The binder covered a patch of the Sigma 54 modulation protein / S30EA ribosomal protein from Pirellulaceae where β-strands, a loop and a neighboring helix came together. This surface mixed positively charged arginines and lysines with nonpolar side chains.

Target sequence: MMLSTHFGNLEASPSVRSDVEDLLLAAVDRFRSRVRTVKVSVRDVNGPRGGIDKKCRCVVHLKKMAPIVIEDADQNYRNLFNRVAERVSYTLSQKVDRVQKKSRSKKSKGKSSELANRSPA

Starting binder, a 63-residue minibinder: NEDEEEDEEYFEQFLEVYNKYMRLKENGEDLGGLSENELEFLEYIEEEDPELYAAAKARRKAQ

The two are predicted to dock like this:
Amino acid sequence: MMLSTHFGNLEASPSVRSDVEDLLLAAVDRFRSRVRTVKVSVRDVNGPRGGIDKKCRCVVHLKKMAPIVIEDADQNYRNLFNRVAERVSYTLSQKVDRVQKKSRSKKSKGKSSELANRSPA
Amino acid sequence: NEDEEEDEEYFEQFLEVYNKYMRLKENGEDLGGLSENELEFLEYIEEEDPELYAAAKARRKAQ
């Protein structure tokens, strides 16, 4: 699993970079064996107008599943990164559950067919 | 086996997105009909798995 972060149009302290990295690594940890890359882009929007001025885009590329794309914005890095991490974690759980549900259903159908084929012998 | 079934499912997921993209393009429609996930999938597969991209293109052409 590879993690990369990019901060555009703003100076980010090492602690801000470390915070987003730690949160996203924790968000995907339960399913890290299915994760290829986590790419995070953070940039300043709105400039001098104030208000909501930080935007985060997180792209998670997965093994044998369509990617996750989460975008969010906030004026506060902590709120922004927590919310992105929560949405990534939730979406990843949903995707893995769907794959596991499909795999379990196919195994059950295959088992029934196999048992039926063997019984008369 | 499970690996082959997962590979087939992955291809079918991409093929569905590829076909949706091609239908929009062929009809002259706005690509805003694709979600951010779908756009990212297209970009990723085109760049990082060109063999899978070519396979989807070939499958649509055969249909």

All structures and outcomes here were computed by structure prediction, and binding was never measured. Each design was made from the best one so far, called the template, and compared with it. Mutations were always in the binder.

## Design 1: Glu36Pro

Glu36, at the start of the binder's second helix, formed a salt bridge with target Arg57 but also lay near the negatively charged target Glu71. Replacing it with proline ranked better, and this design became the template. Pro36 rested against target Val69. Losing the repulsion and gaining a nonpolar contact probably outweighed the lost bridge, and proline generally fits well in the first turn of a helix.

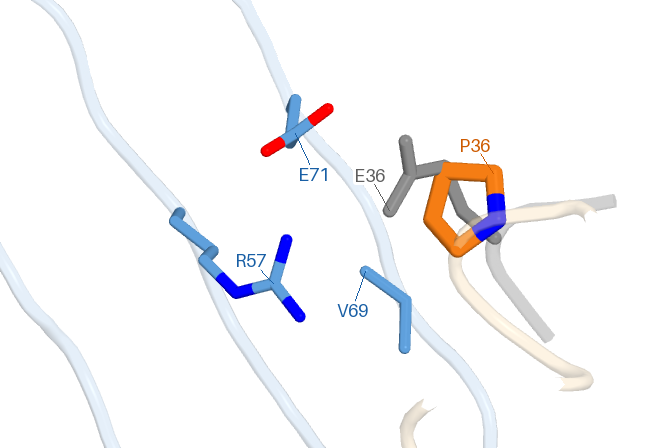
Glu36Pro with target Arg57, Val69 and Glu71, showing the old side chain in gray, the new one in orange and the target's residues in blue. The close-ups each come from a single predicted structure, whose polar contacts are dashed; a bond that most other predictions lack is treated as absent in the text.

## Design 2: Glu6Asp and Glu40Leu

Glu6, in the first helix, only grazed target Lys64. Glu40, in the second, formed a salt bridge with target Arg57, hydrogen-bonded to His61 and lay against Val59, His61, Pro67 and Val69. Together the mutations were predicted to be severely damaging and were dropped. The model could no longer place the binder with confidence. Leucine can make neither of Glu40's polar bonds, a plausible cause, but the paired change left the blame unassigned.

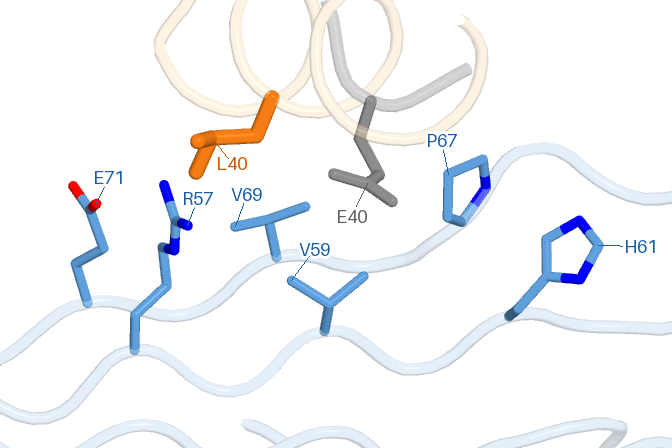
Glu40Leu with target Arg57, Val59, His61, Pro67, Val69 and Glu71.

## Design 3: Tyr10Gln

Tyr10, in the first helix, leaned on Lys64 and Met65 in the target's loop. With glutamine there, the design ranked far worse, so tyrosine stayed. No reliable binding arrangement emerged. The aromatic ring probably gave the methionine and the lysine's carbon chain a broad surface that a smaller, flexible amide could not supply.

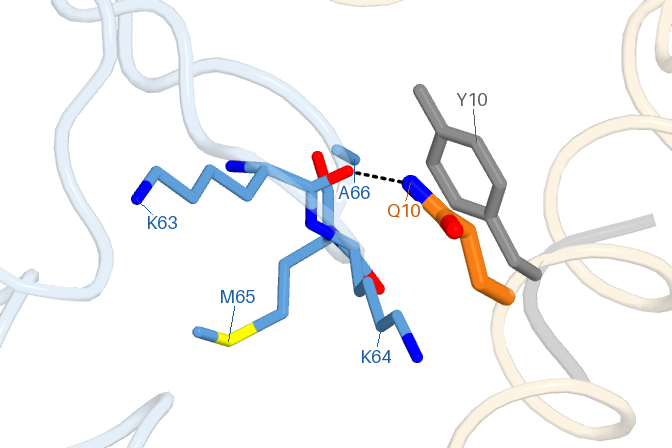
Tyr10Gln with target Lys63, Lys64, Met65 and Ala66.

## Design 4: Asn37Ala

Asn37, in the second helix, hydrogen-bonded to the backbone of target Pro67. Alanine was predicted to be advantageous and joined Pro36 in the template. Its methyl group met target Val69. A small, nonpolar, helix-favoring residue apparently suited this spot more than the hydrogen bond did.

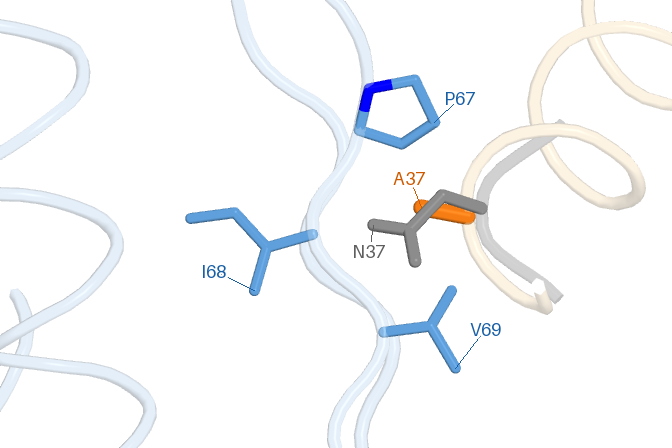
Asn37Ala with target Pro67, Ile68 and Val69.

## Design 5: Asp3Glu

Asp3, early in the first helix, formed a salt bridge with target Lys64. Lengthening it to glutamate left the ranking about the same, and the template was kept. Glu3 only brushed the lysine, suggesting that this bridge was dispensable, perhaps because binder Asp7 had also paired with Lys64 in the starting design.

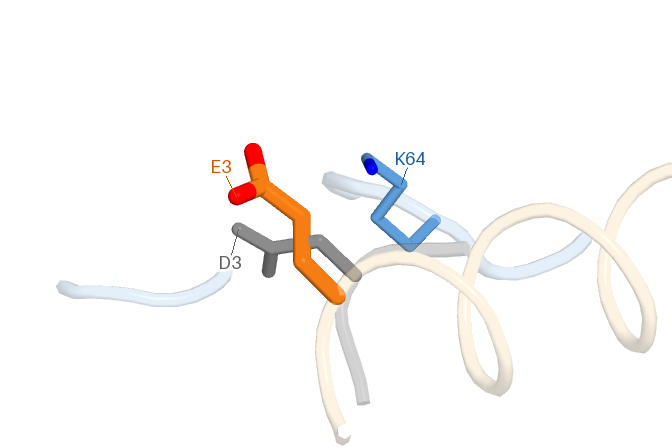
Asp3Glu with target Lys64.

## Design 6: Glu2Lys and Glu5Asp

In the first helix, Glu2 made slight contact with target Ser103, while Glu5 lay against target Lys106 and formed a salt bridge with it. The pair was predicted to be tolerated, without a gain, and was not retained. Lys2 sat near the like-charged target Lys107, and Asp5 hardly reached Lys106. Both changes looked electrostatically unfavorable, so this edge of the interface probably contributed little.

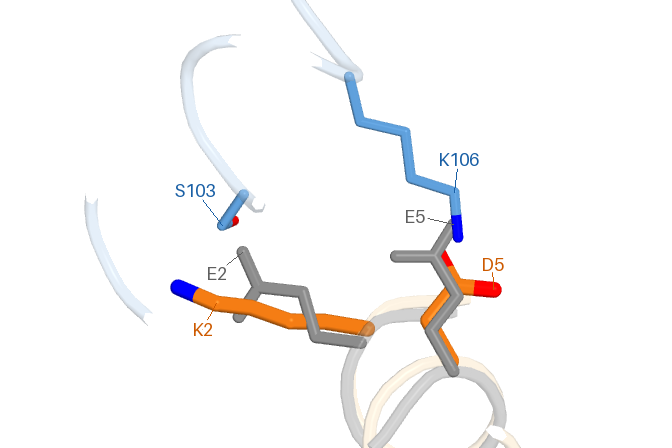
Glu2Lys and Glu5Asp with target Ser103 and Lys106.

## Design 7: Glu40Ala

This mutation trimmed the side chain that bonded to target Arg57 and His61 and lay across Val59, Pro67 and Val69. It ranked far worse and was discarded. Ala40 kept only faint contact with Val59, His61, Pro67 and Val69, and both polar bonds were gone. Glutamate seemed to do two jobs here, covering the strand surface with its carbon chain and pairing with polar partners through its carboxylate. That also fitted the result for the design containing Leu40.

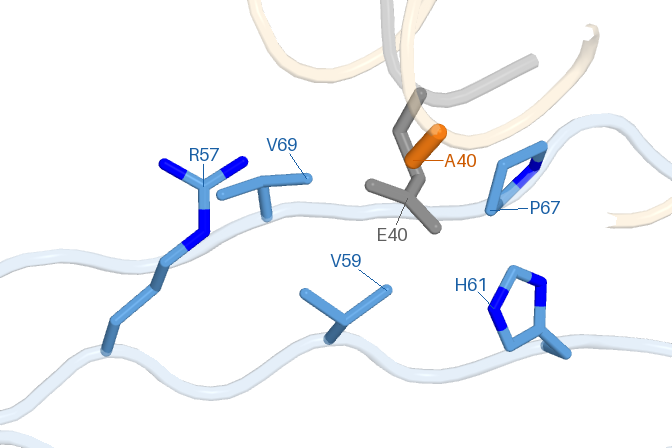
Glu40Ala with target Arg57, Val59, His61, Pro67 and Val69.

## Design 8: Glu6Tyr

Glu6, in marginal contact with target Lys64, was exchanged for a bulky aromatic residue. The change was predicted to be very harmful and was not kept. Tyr6 found no lasting partner, and binder Glu40 lost its packing against target His61 and Pro67. The effect thus reached the other helix, possibly through a shift of the whole binder, although Glu6's slight contact did not explain why.

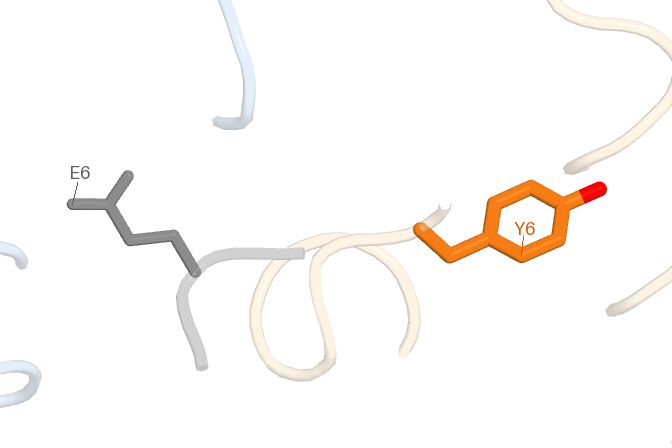
Glu6Tyr, with the old binder laid onto the new pose and no target residue close enough to draw.

## Design 9: Glu6Asp

Here the glutamate that skimmed target Lys64 was shortened by one carbon, with no accompanying mutation. The design ranked worse, leaving the template in place. Asp6 had no consistent contact with the target, and binder Asp3 lost its salt bridge to Lys64. Since aspartate kept the charge, and tyrosine had also been damaging, position 6 appeared to need both glutamate's reach and its chemistry. This mutation may therefore have contributed to the loss in design 2.

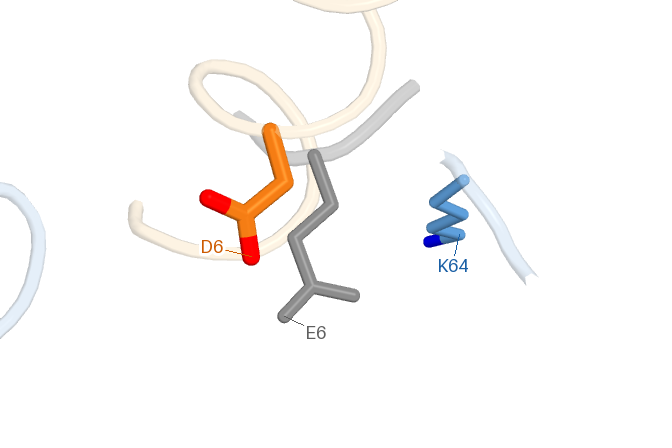
Glu6Asp with target Lys64.

## Design 10: Glu9Leu and Gln13Asp

Both positions lay in the first helix. Glu9 rested on target Lys102 and formed a salt bridge with it, and Gln13 hydrogen-bonded to the backbone of target Ala66. The double mutant ranked far better and became the template. Leu9 settled against Arg98 and Val99 on the target's helix, while Asp13 formed a salt bridge with Arg98. The pair plausibly complemented both parts of that arginine, with leucine against its carbon chain and aspartate at its charged tip. Neither mutation was tested alone, so the credit could not be divided.

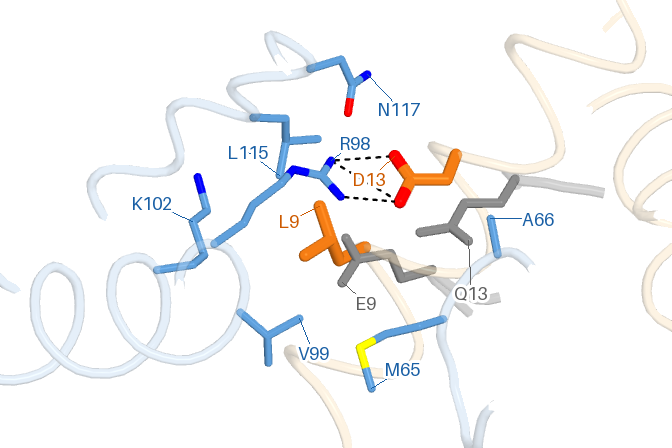
Glu9Leu and Gln13Asp with target residues including Ala66, Arg98, Val99 and Lys102.

## Design 11: Glu2Phe and Tyr44Gln

Glu2 lightly touched target Ser103, and Tyr44, in the second helix, lay against target His61. Changing both was predicted to be harmless but no improvement, and neither was adopted. Phe2 leaned on target Ser103 and Lys107, while Gln44 only grazed target Arg36, His61 and Pro67. Binder Glu48 also gained a salt bridge with target Arg36. The new contacts may have offset the lost ring, or Tyr44 may have mattered little.

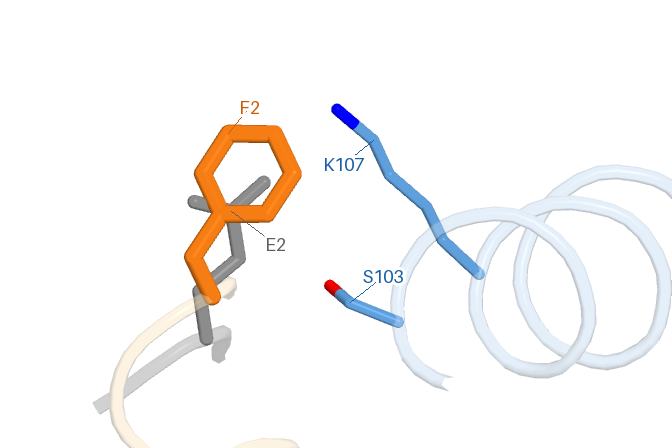
Glu2Phe with target Ser103 and Lys107.

## Design 12: Glu5Asp and Ser35Ile

In this template Glu5 had only a glancing contact with target Ser103, and Ser35, in the loop before the second helix, had no regular partner on the target. The ranking was essentially unchanged, as was the template. Neither Asp5 nor Ile35 engaged the target consistently, so there was probably little to gain or lose.

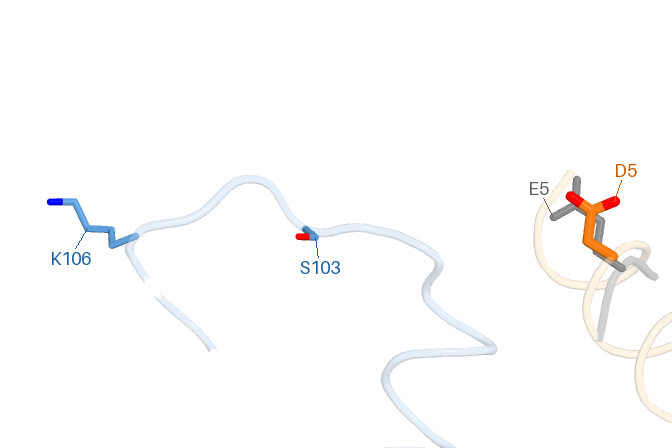
Glu5Asp with target Ser103 and Lys106.

## Design 13: Glu46Arg

Glu46, in the second helix, made no sustained contact with the target. Reversing its charge was predicted to be tolerated, though with no benefit to carry forward. Arg46 also stayed clear of the target, which likely explained why its positive charge cost nothing against this basic surface.

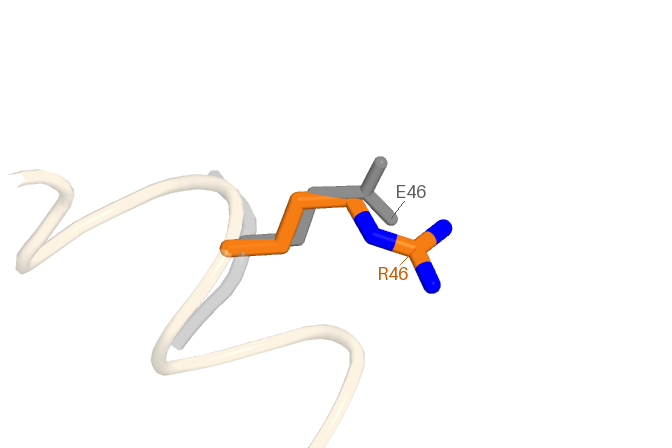
Glu46Arg, with no target residue close enough to draw.

## Design 14: Lys61Arg

Binder Lys61, in the third helix, lay outside the interface. Arginine ranked about level with it, and lysine was kept. The new side chain preserved the charge and likewise found no partner on the target.

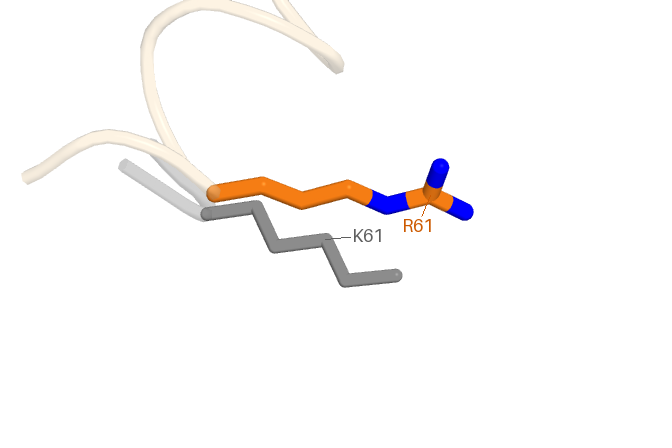
Lys61Arg, with no target residue near enough to show.

## Design 15: Glu2Thr and Phe41Leu

Glu2 brushed target Ser103, while Phe41, in the second helix, covered Ala66 and Pro67 in the target's loop. This combination was predicted to be strongly damaging and was set aside. Thr2 still brushed Ser103 and Leu41 still lay against Ala66 and Pro67, so the contacts alone did not explain the drop. Designs with lysine or phenylalanine at position 2 had been tolerated, which cast suspicion on Phe41Leu without proving it responsible. A flat aromatic ring may have fitted the proline more closely than a branched side chain.

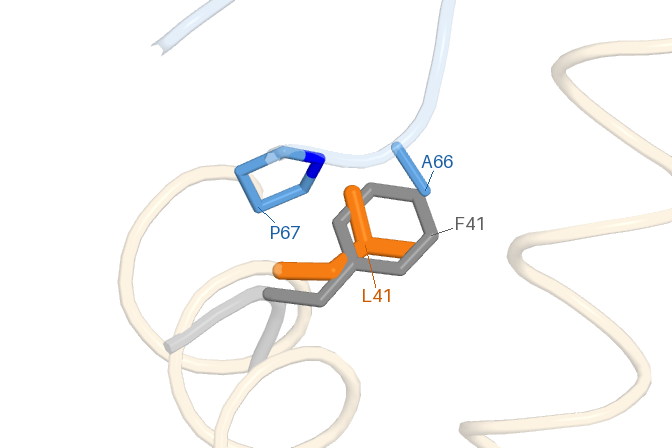
Phe41Leu with target Ala66 and Pro67.

## Design 16: Asp3Glu

Asp3, still salt-bridged to target Lys64, was again changed to glutamate, now with Leu9 and Asp13 present. The mutation was predicted to be harmless, with no advantage, and aspartate remained. This time Glu3 kept the bridge. Either acid seemed to serve at this position.

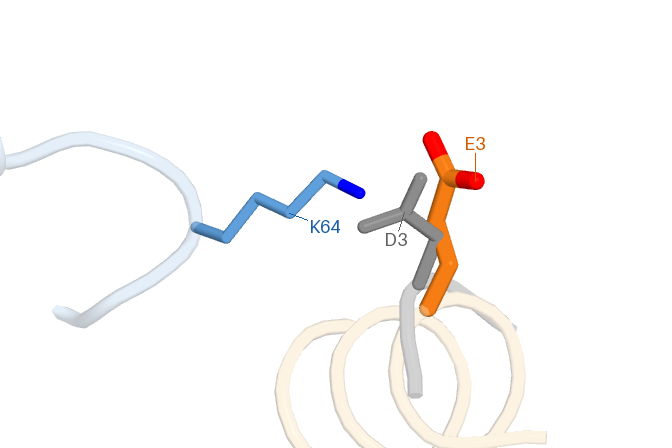
Asp3Glu with target Lys64.

## Design 17: Asn19Thr

Asn19, further along the first helix, had no persistent contact with the target. Threonine made no real difference to the ranking and was not taken up. It too stayed out of the interface, the likely reason for the neutral result.

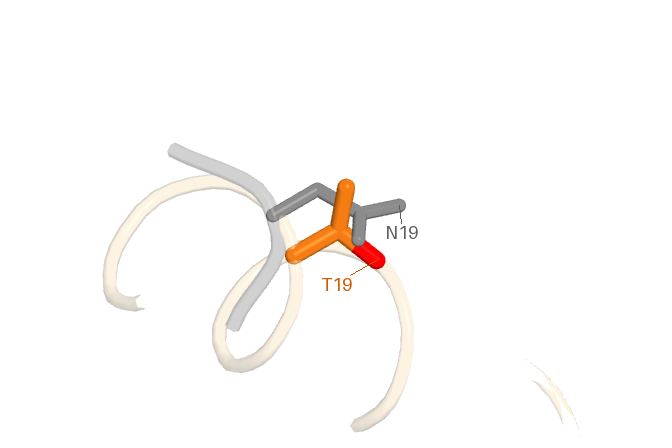
Asn19Thr, with no target residue close enough to draw.

## The final design

The best design overall was design 10, which carried Glu9Leu, Gln13Asp, Glu36Pro and Asn37Ala. It ranked far better than the starting binder, and its interface was predicted with confidence.

Final sequence: NEDEEEDELYFEDFLEVYNKYMRLKENGEDLGGLSPAELEFLEYIEEEDPELYAAAKARRKAQ

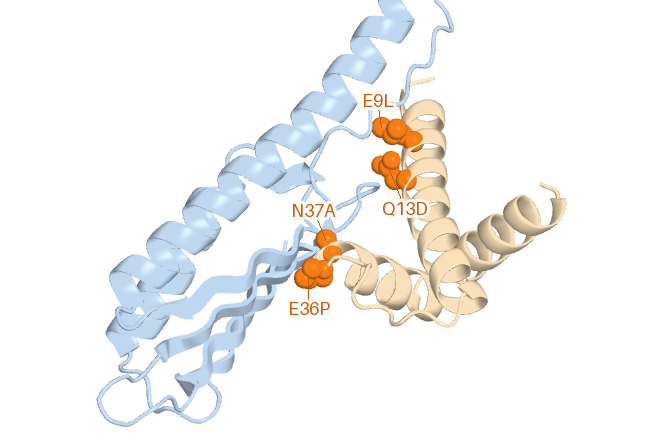
The whole final complex, with the target in pale blue, the binder in pale orange and the side chains that differ from the start as orange spheres.

## What the predictions favored

On the binder's second helix, the predictions favored glutamate at position 40, bonded to target Arg57 and His61 and lying across the nonpolar residues around them. Beside it, compact nonpolar residues at 36 and 37 suited target Val69. Phe41 over target Ala66 and Pro67 looked worth preserving, although it was never changed alone.

On the first helix, they favored an aromatic side chain at 10 against target Lys64 and Met65, and leucine at 9 together with aspartate at 13 around target Arg98 and Val99. Position 6 did best as glutamate, which in the final complex formed a salt bridge with target Arg34 and lay against Val99, a possible clue to its sensitivity. Acids at 3 and 7 paired with target Lys64, and position 3 accepted either length.

The predictions argued against removing Glu40's carboxylate, losing the ring of Tyr10, shortening or enlarging Glu6, and placing an acid at 36 near target Glu71. Changes away from the interface, at binder positions 19, 35, 46 and 61, offered no predicted gain.